# Fitting an antibody to YkfF, mutation by mutation

How does an antibody grip a surface that mixes charges, polar groups and exposed backbone with only a few hydrophobic patches? This site on the bacterial UPF0401 protein YkfF poses that problem across a helix rich in arginine and glutamine, a short strand and several loops. Every structure here is modelled, and every effect on binding is a computer's judgement of that modelled interface, not a measurement.

Target: MTQSVLLPPGPFTRRQAQAVTTTYSNITLEDDQGSHFRLVVRDTEGRMVWRAWNFEPDAGEGLNRYIRTSGIRTDTATR

Starting antibody: VH: EVQLVQSGAEVKKPGESLRISCKGSGYNFTSGEIEWVRQMPGKGLEWMGDINTKYLPTNYSPSFQGHVTISADKSISTAYLQWSSLKASDTAMYYCARVYVTSNSYDEYWGQGTLVTVSS VL: DIVMTQTPLSLPVTPGEPASISCKSSQSLFDSKKGKNFLTWYLQKPGQSPQLLIYWATNRASGVPDRFSGSGSGTDFTLKISRVEAEDVGVYYCQNDLSLHPTFGQGTKLEIK

Predicted starting complex, target first:
């Protein structure tokens, strides 16, 4: 699939985050406290290269940049 | 005791606007999400959308995007489902549900439903 | 969207007997990062709101009797009632709780006969 699974440009819901984390192996939902949590982008060595909380005014915009350029799909058929 | 109390039954005509409510009590209203579910007469359940009640982002089913608006007022612990122009096909029972999910827990409570009847 | 298919759609049972409801999803509901299947079961008793029975495929919600159990993984899930009681009548729904837009099965109507 060539289309990215993206977030809304600002804050996002748990289901919007879940769609991203199920699609991209290098993006995880962390520090989950129910009403707030963050998405974390990691490199192949596990190092955090980006993060945003679900409540940040530009959270989705920042994460979408990494999704488009660096997202690693969880497609088990090819990798 | 967690409770979600929804506004009363509505009888409306096509083209009219409507806002129904879902008031939460017995828990921290800004914890988790409120979801809206439609059940047409004699039919199953359909997920309509949700809202994070602390920061207010929304997520809509494509079937309802642009037709309904989900919102919340934290100061009175109330979520809303709103139509700007009702259709006869909007006749249904509408439920709100409070959903609180973490890595270790899953809590969910439902309102009693609001019957909306839209007829000429 | 993930299509959820329940069988049977109608399930007449004799009180005291076991019952089993199948739910199949068009795509896997397993999230390997969380190690969970995002499949939820609900019961809607006559004239009532839906109530949560099982979350993450196998976990009973608070207050749900232990005669209810969920099993399965990936795309195939089962709800079992070990001994049906009169209070168990109603419509049972499975739900894809994984995707951006959750989807429900068609429902299984359990009746006493």
């Amino acid at each position: 699939m060539t289309q990215s699974v993206l977030l809304p440009p600002g804050p996002f819901t748990r289901r919007q985050a879940q769609a991203v984390t199920t699609t991209y192996s290098n993006i995880t939902l962390e520090d989950d406290q129910g009403s707030h949590f963050r998405l974390v982008v990691r490199d192949t060595e596990g190092r955090m290269v980006w993060r945003a909380w679900n409540f940040e005014p530009d959270a989705g915009e920042g994460l979408n940049r990494y999704i488009r350029t660096s997202g690693i799909r969880t497609d088990t058929a090819t990798r | 005791e967690v409770q979600l109390v929804q506004s009363g039954a509505e009888v409306k005509k096509p083209g009219e606007s409507l806002r129904i409510s879902c008031k939460g009590s017995g828990y921290n209203f800004t914890s988790g999400e409120i979801e809206w579910v439609r059940q047409m007469p004699g039919k199953g359940l359909e997920w309509m959308g949700d809202i994070n009640t602390k920061y207010l982002p929304t997520n809509y089913s494509p079937s309802f995007q642009g037709h309904v608006t989900i919102s919340a007022d934290k100061s009175i612990s109330t979520a809303y489902l709103q139509w700007s122009s009702l259709k006869a096909s909007d006749t249904a029972m509408y439920y709100c549900a409070r959903v609180y999910v973490t890595s270790n827990s899953y809590d969910e409570y439902w309102g009693q439903g609001t019957l909306v009847t839209v007829s000429s | 969207d993930i299509v959820m298919t329940q069988t049977p759609l109608s399930l007449p049972v004799t009180p005291g007997e076991p019952a089993s409801i199948s739910c199949k999803s068009s795509q896997s509901l397993f999230d390997s990062k969380k190690g969970k299947n995002f499949l939820t079961w609900y019961l809607q008793k006559p004239g009532q709101s839906p109530q949560l029975l099982i979350y993450w495929a196998t976990n009973r919600a608070s207050g749900v009797p232990d005669r209810f159990s969920g099993s399965g993984s990936g795309t195939d899930f089962t709800l079992k009632i070990s001994r049906v009681e009169a209070e168990d009548v109603g419509v049972y729904y499975c739900q894809n709780d994984l995707s951006l837009h959750p989807t429900f099965g068609q429902g299984t109507k359990l009746e006493i006969k």

Numbering runs sequentially along each chain. Antibody residues are marked VH or VL, and all others belong to the target. The starting design is the first running best.

## Step 1: VH tyrosine 100 to isoleucine

Problem: Can isoleucine replace this CDR-H3 tyrosine?

Solution: Predicted affinity is lower, so VH Tyr100 stays. Its ring lies against target Gly34, whereas the variant cannot be placed reliably. A flat ring probably covers glycine's exposed backbone better than a branched chain does.

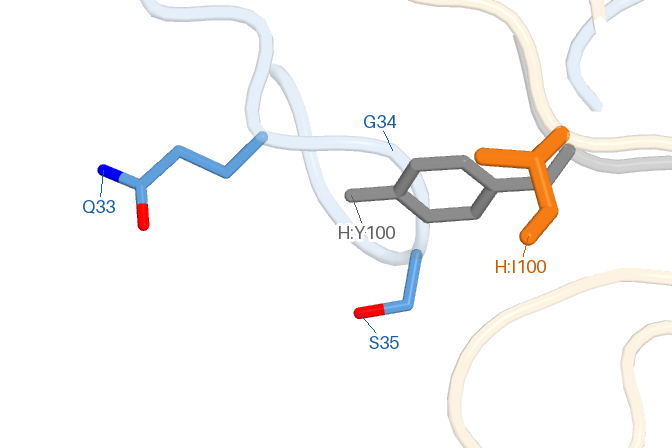
VH tyrosine 100 to isoleucine near target Gln33, Gly34 and Ser35, with the old side chain gray, the new one orange and the target blue. Here and below, any dashes link polar atoms that lie close in one sampled model; a bond that most other predictions lack is treated as absent in the text.

## Step 2: VL leucine 100 to tyrosine and proline 102 to glutamate

Problem: How does CDR-L3 respond to a ring and an acid?

Solution: The pair is predicted to weaken binding greatly and is dropped. VL Leu100 rests on target Gln16 and Ala19, and VL Pro102 on Arg15. The variant's pose is uncertain, and either mutation could be responsible.

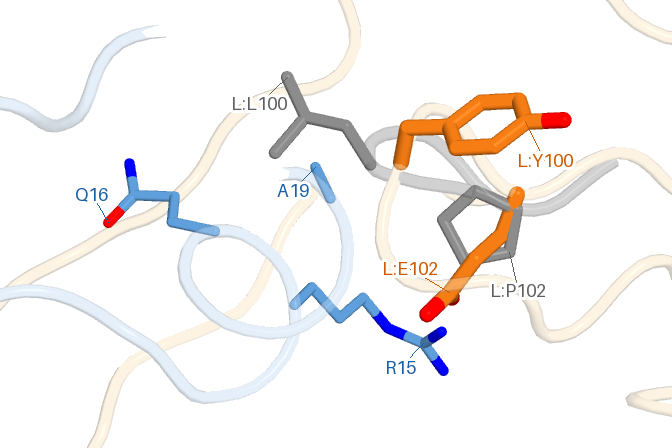
VL leucine 100 to tyrosine and proline 102 to glutamate, beside target Arg15, Gln16 and Ala19.

## Step 3: VL phenylalanine 38 to isoleucine and leucine 98 to glutamate

Problem: What follows from changing CDR-L1 and CDR-L3 together?

Solution: Predicted affinity is much lower, and neither mutation is kept. Both original side chains touch target Gln18, and VL Leu98 also reaches Thr22. Losing this nonpolar cover may matter, but no dependable pose emerges to show it.

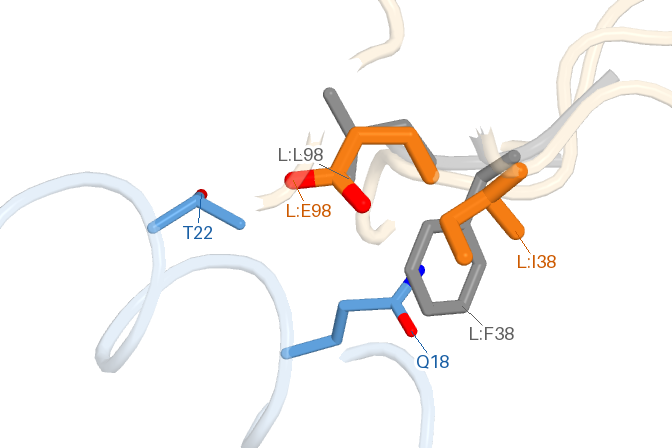
VL phenylalanine 38 to isoleucine and leucine 98 to glutamate, around target Gln18 and Thr22.

## Step 4: VH threonine 102 to lysine

Problem: Does a long, positive side chain suit CDR-H3?

Solution: The mutation is predicted to be beneficial and joins the running best. VH Thr102 only grazes target Asp32, Gln33 and Gly34, and lysine makes no lasting contact, so the cause is unclear. Elsewhere, target Ser35 gains a backbone hydrogen bond with VH Ser31 and contact with VH Tyr55.

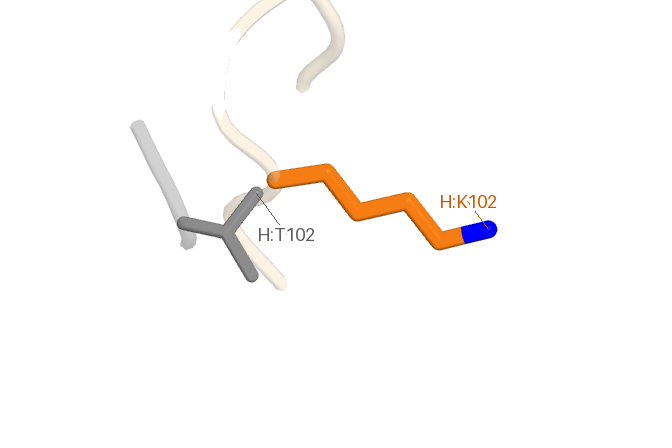
VH threonine 102 to lysine, with no target residue close enough to draw.

## Step 5: VH lysine 54 to glutamate and tyrosine 55 to threonine

Problem: What do a charge reversal and a smaller neighbor do in CDR-H2?

Solution: Together they are predicted to strengthen binding, and both are carried forward. VH Lys54 leaned on target Ser35, whereas glutamate hydrogen-bonds to His36. VH Thr55 gives up tyrosine's contacts with Ser35 and His36, keeps Phe55 and adds Pro11.

Two hydrogen bonds to Ser35 disappear, but VH Lys102 now meets Gln33 and Gly34, and the VH Ser103 backbone bonds to Asp32. An acid plausibly suits histidine, though the mutations' contributions cannot be separated.

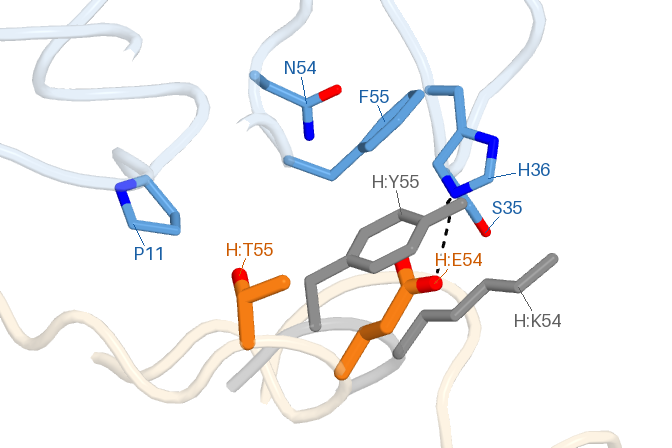
VH lysine 54 to glutamate and tyrosine 55 to threonine, among target Pro11, Ser35, His36 and Phe55.

## Step 6: VH valine 99 to leucine

Problem: Does an extra carbon matter at the base of CDR-H3?

Solution: It is predicted to be neutral, so VH Val99 remains. Valine has no consistent target contact and leucine merely brushes Arg15, apparently too little to count.

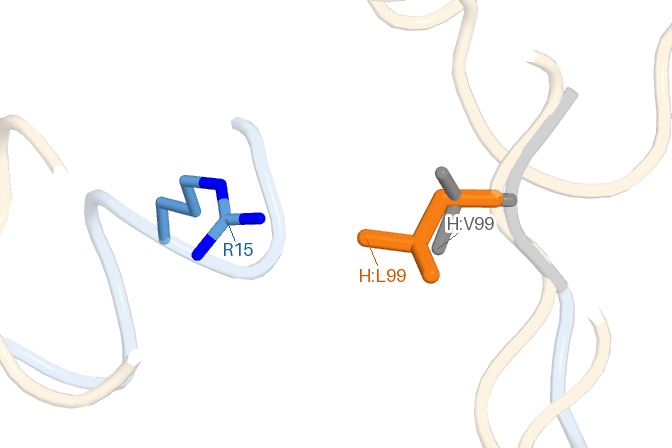
VH valine 99 to leucine near target Arg15.

## Step 7: VH proline 57 to alanine

Problem: Can alanine stand in for proline in CDR-H2?

Solution: The swap is predicted to be strongly deleterious and is discarded. VH Pro57 sits against target Pro11, Phe12 and Thr13, while alanine misses Thr13. Despite new contacts elsewhere, VH Glu54 loses its bond to His36 and VH Thr55 leaves Pro11, suggesting that proline positions the loop.

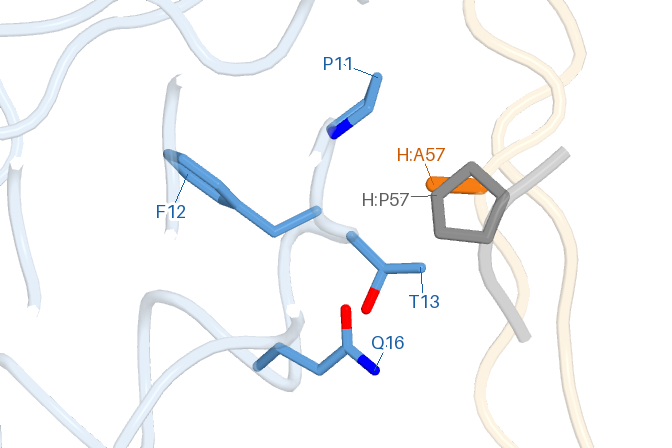
VH proline 57 to alanine beside target Pro11, Phe12 and Thr13.

## Step 8: VH lysine 102 to threonine

Problem: What happens when this CDR-H3 position reverts?

Solution: Predicted affinity is lower, and lysine is retained. In the running best it reaches target Gln33 and Gly34, but threonine reaches only Gly34. Length, or positive charge near Asp32, may explain why lysine is favored in both comparisons.

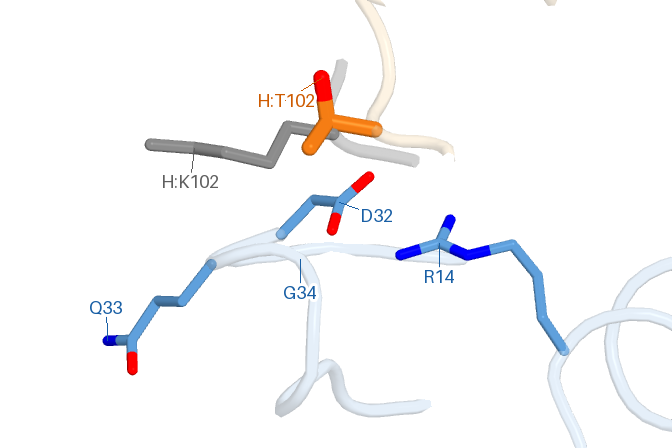
VH lysine 102 to threonine near target Asp32, Gln33 and Gly34.

## Step 9: VH valine 99 to glutamate and VL phenylalanine 38 to tyrosine

Problem: How do an acid in CDR-H3 and a hydroxyl in CDR-L1 combine?

Solution: They are predicted to weaken binding sharply and are set aside. VH Glu99 forms a salt bridge with target Arg15, and VL Tyr38 still touches Gln18. However, VH Thr58 loses its backbone bond to Gln16, among other rearrangements. Arg15 already has three acidic partners, so a fourth may crowd them, although tyrosine could also be responsible.

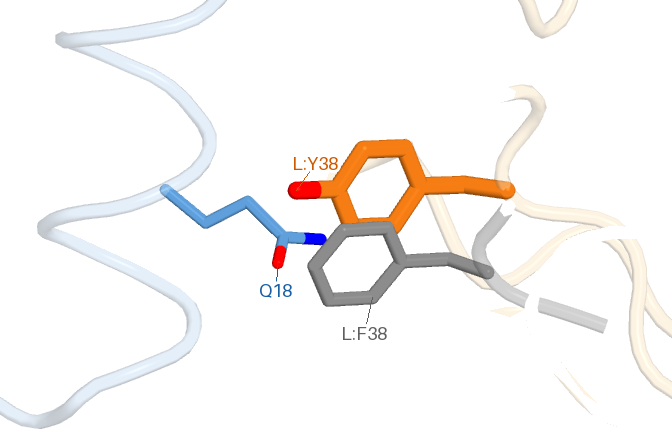
VL phenylalanine 38 to tyrosine beside target Gln18.

## Step 10: VL phenylalanine 38 to lysine

Problem: Would an amine serve in place of this CDR-L1 ring?

Solution: Lysine is predicted to be deleterious and is not adopted. It hydrogen-bonds to target Gln18, which the ring simply lay against. A bond that competes with water may not repay the lost packing.

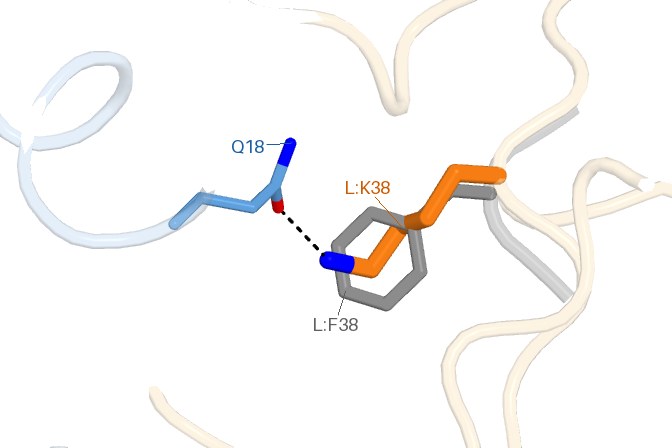
VL phenylalanine 38 to lysine beside target Gln18.

## Step 11: VH proline 57 to leucine

Problem: How does a larger hydrophobic residue fare in CDR-H2?

Solution: Predicted affinity is far lower, so proline stays. Like alanine, leucine keeps target Pro11 and Phe12 but misses Thr13, and the VH Glu54 bond to His36 disappears. VH Glu33 trades its usual contacts for a salt bridge with Arg14. Bulk seems no substitute for proline's shape.

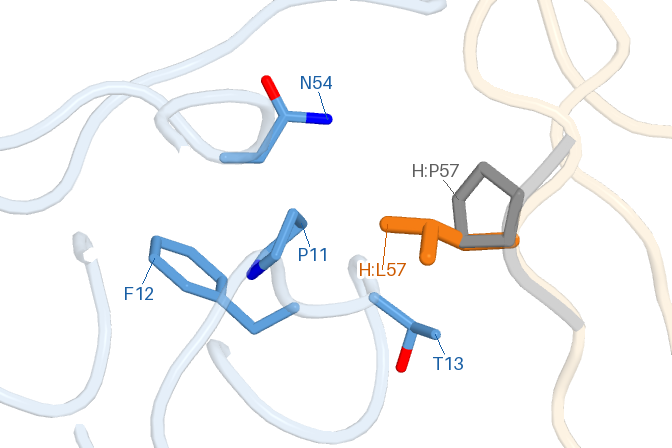
VH proline 57 to leucine near target Pro11, Phe12 and Thr13.

## Step 12: VH proline 57 to glycine

Problem: What if this position has no side chain?

Solution: Glycine is predicted to weaken binding severely and is rejected. The variant has no trustworthy pose. Glycine lacks both the ring that meets target Pro11 through Thr13 and its backbone restraint, either of which could explain all three replacements.

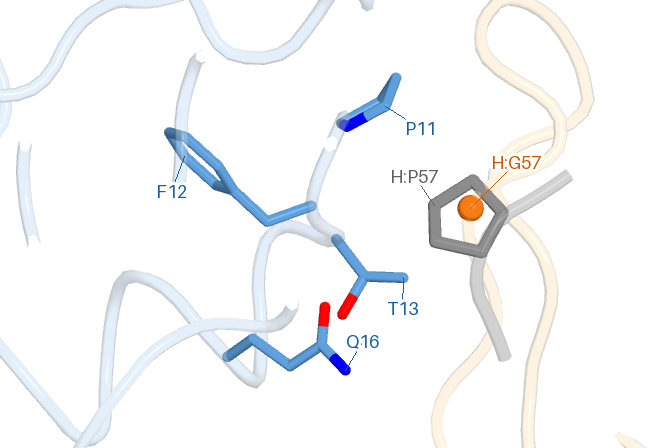
VH proline 57 to glycine near target Pro11, Phe12 and Thr13.

## Step 13: VL phenylalanine 38 to leucine

Problem: Is an aliphatic side chain enough here in CDR-L1?

Solution: The mutation is predicted to be highly deleterious, and VL Phe38 is kept. Leucine scarcely reaches target Gln18, and CDR-H3 loses contacts with Gly34 and Asp32. Reach may matter, since the longer lysine still engages Gln18 and costs less.

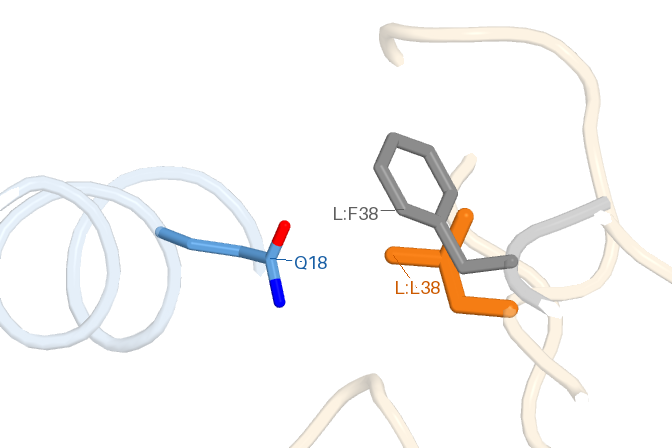
VL phenylalanine 38 to leucine beside target Gln18.

## Step 14: VH glutamate 33 to glutamine

Problem: Can an amide replace this CDR-H1 acid?

Solution: Predicted affinity is much lower, so VH Glu33 remains. It touches target Thr13 and hydrogen-bonds to the Arg14 backbone, while the variant's placement is doubtful. The two side chains are similar in size, which points to charge as the likely requirement.

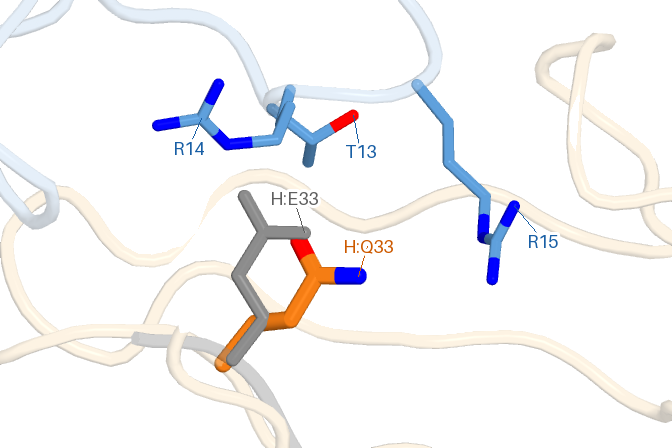
VH glutamate 33 to glutamine near target Thr13, Arg14 and Arg15.

## Step 15: VH aspartate 50 to threonine

Problem: What does removing this CDR-H2 charge do?

Solution: The change is predicted to be neutral, leaving the running best as it is. Aspartate's salt bridge with target Arg15 gives way to a faint contact with Thr13. VH Glu35 and VL Asp97 may satisfy the arginine well enough.

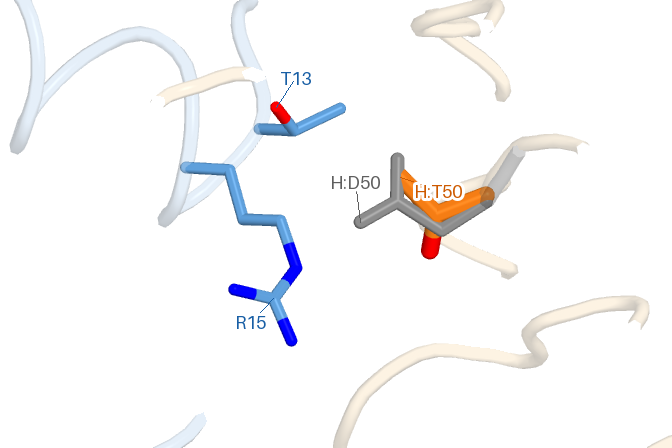
VH aspartate 50 to threonine near target Thr13 and Arg15.

## Step 16: VL aspartate 97 to asparagine and leucine 100 to phenylalanine

Problem: How does CDR-L3 take an amide and a larger hydrophobic group?

Solution: The combination is predicted to weaken binding substantially and is dropped. VL Asn97 reduces the salt bridge with target Arg15 to a hydrogen bond. VL Phe100 adds Val5 to leucine's contacts, but VH loses links to Pro11, Thr13 and His36 while gaining bonds to Ser35. Lost charge, added bulk or both may shift the antibody.

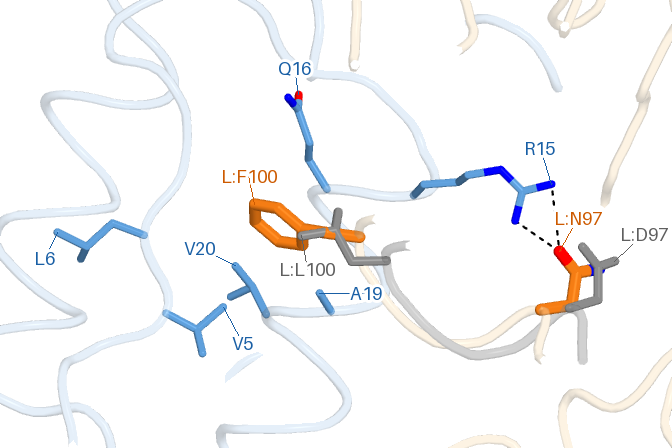
VL aspartate 97 to asparagine and leucine 100 to phenylalanine, among target Val5, Arg15, Gln16 and Ala19.

## Step 17: VH serine 31 to glutamate

Problem: Does another acid suit CDR-H1?

Solution: Predicted affinity is higher, and VH Glu31 enters the running best. Both side chains only skim target Ser35, and VH Lys102 loses its contact with Gln33. These contacts do not explain the gain.

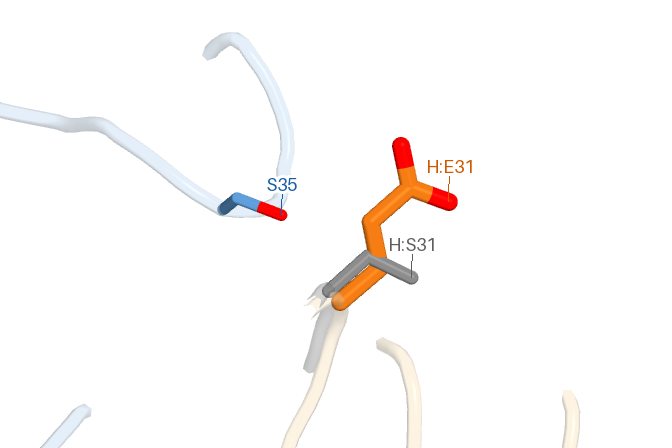
VH serine 31 to glutamate near target Ser35.

## Step 18: VH glutamate 54 to lysine and threonine 55 to tyrosine

Problem: How does the original CDR-H2 pair fare in this background?

Solution: The reversion is predicted to be strongly deleterious and is not kept. VH Lys54 returns to target Ser35, giving up the His36 hydrogen bond, and VH Tyr55 exchanges Pro11 for His36. VH Glu33 also leaves Thr13. This supports step 5, again for the pair only.

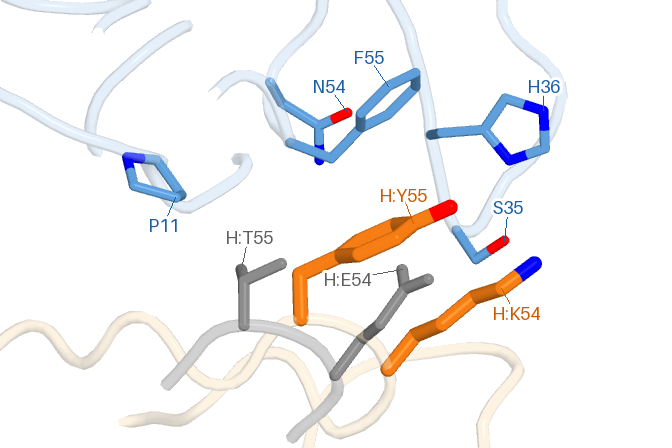
VH glutamate 54 to lysine and threonine 55 to tyrosine, among target Pro11, Ser35, His36 and Phe55.

## The overall best

The best design carries four VH mutations: serine 31 to glutamate, lysine 54 to glutamate, tyrosine 55 to threonine and threonine 102 to lysine. Its interface is confidently modelled, and its predicted affinity is far higher than the starting design's.

Final antibody: VH: EVQLVQSGAEVKKPGESLRISCKGSGYNFTEGEIEWVRQMPGKGLEWMGDINTETLPTNYSPSFQGHVTISADKSISTAYLQWSSLKASDTAMYYCARVYVKSNSYDEYWGQGTLVTVSS VL: DIVMTQTPLSLPVTPGEPASISCKSSQSLFDSKKGKNFLTWYLQKPGQSPQLLIYWATNRASGVPDRFSGSGSGTDFTLKISRVEAEDVGVYYCQNDLSLHPTFGQGTKLEIK

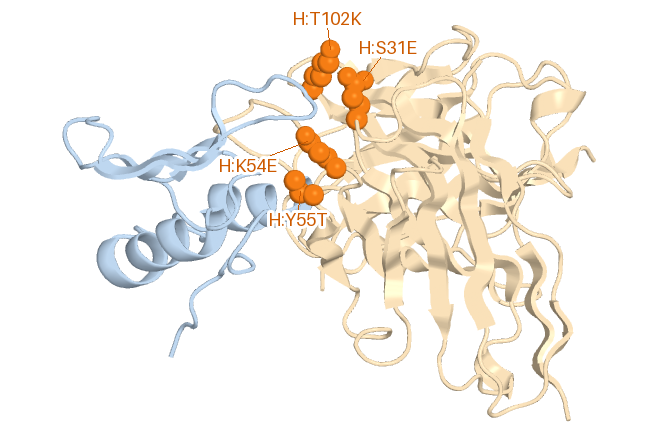
The final complex, with the target pale blue, the antibody pale orange and the mutated side chains as orange spheres.

## What YkfF wants from a binder

The predictions favor acids around the start of the target helix: VH Glu33 at the Arg14 backbone, with VH Glu35 and VL Asp97 at Arg15, where VH Asp50 appears replaceable. Along the helix they favor VL Phe38 against Gln18, alongside nonpolar VL Leu98, Leu100 and Pro102, which were changed only in pairs. VL Lys33, never varied, bonds to the backbone of target Thr21, Tyr24 and Ile27.

At the target's loops, they favor rigid VH Pro57 against Pro11 through Thr13, and the VH Glu54 and Thr55 pair facing His36, Pro11 and Phe55. Aromatic VH Tyr100 and long, basic VH Lys102 suit Gly34, while VH Glu31 helps for unclear reasons.

They argue against replacing VH Pro57, neutralizing VH Glu33, or giving up the rings of VH Tyr100 and VL Phe38. An added hydrogen bond or salt bridge is no guarantee of higher predicted affinity, especially when existing contacts are lost with it.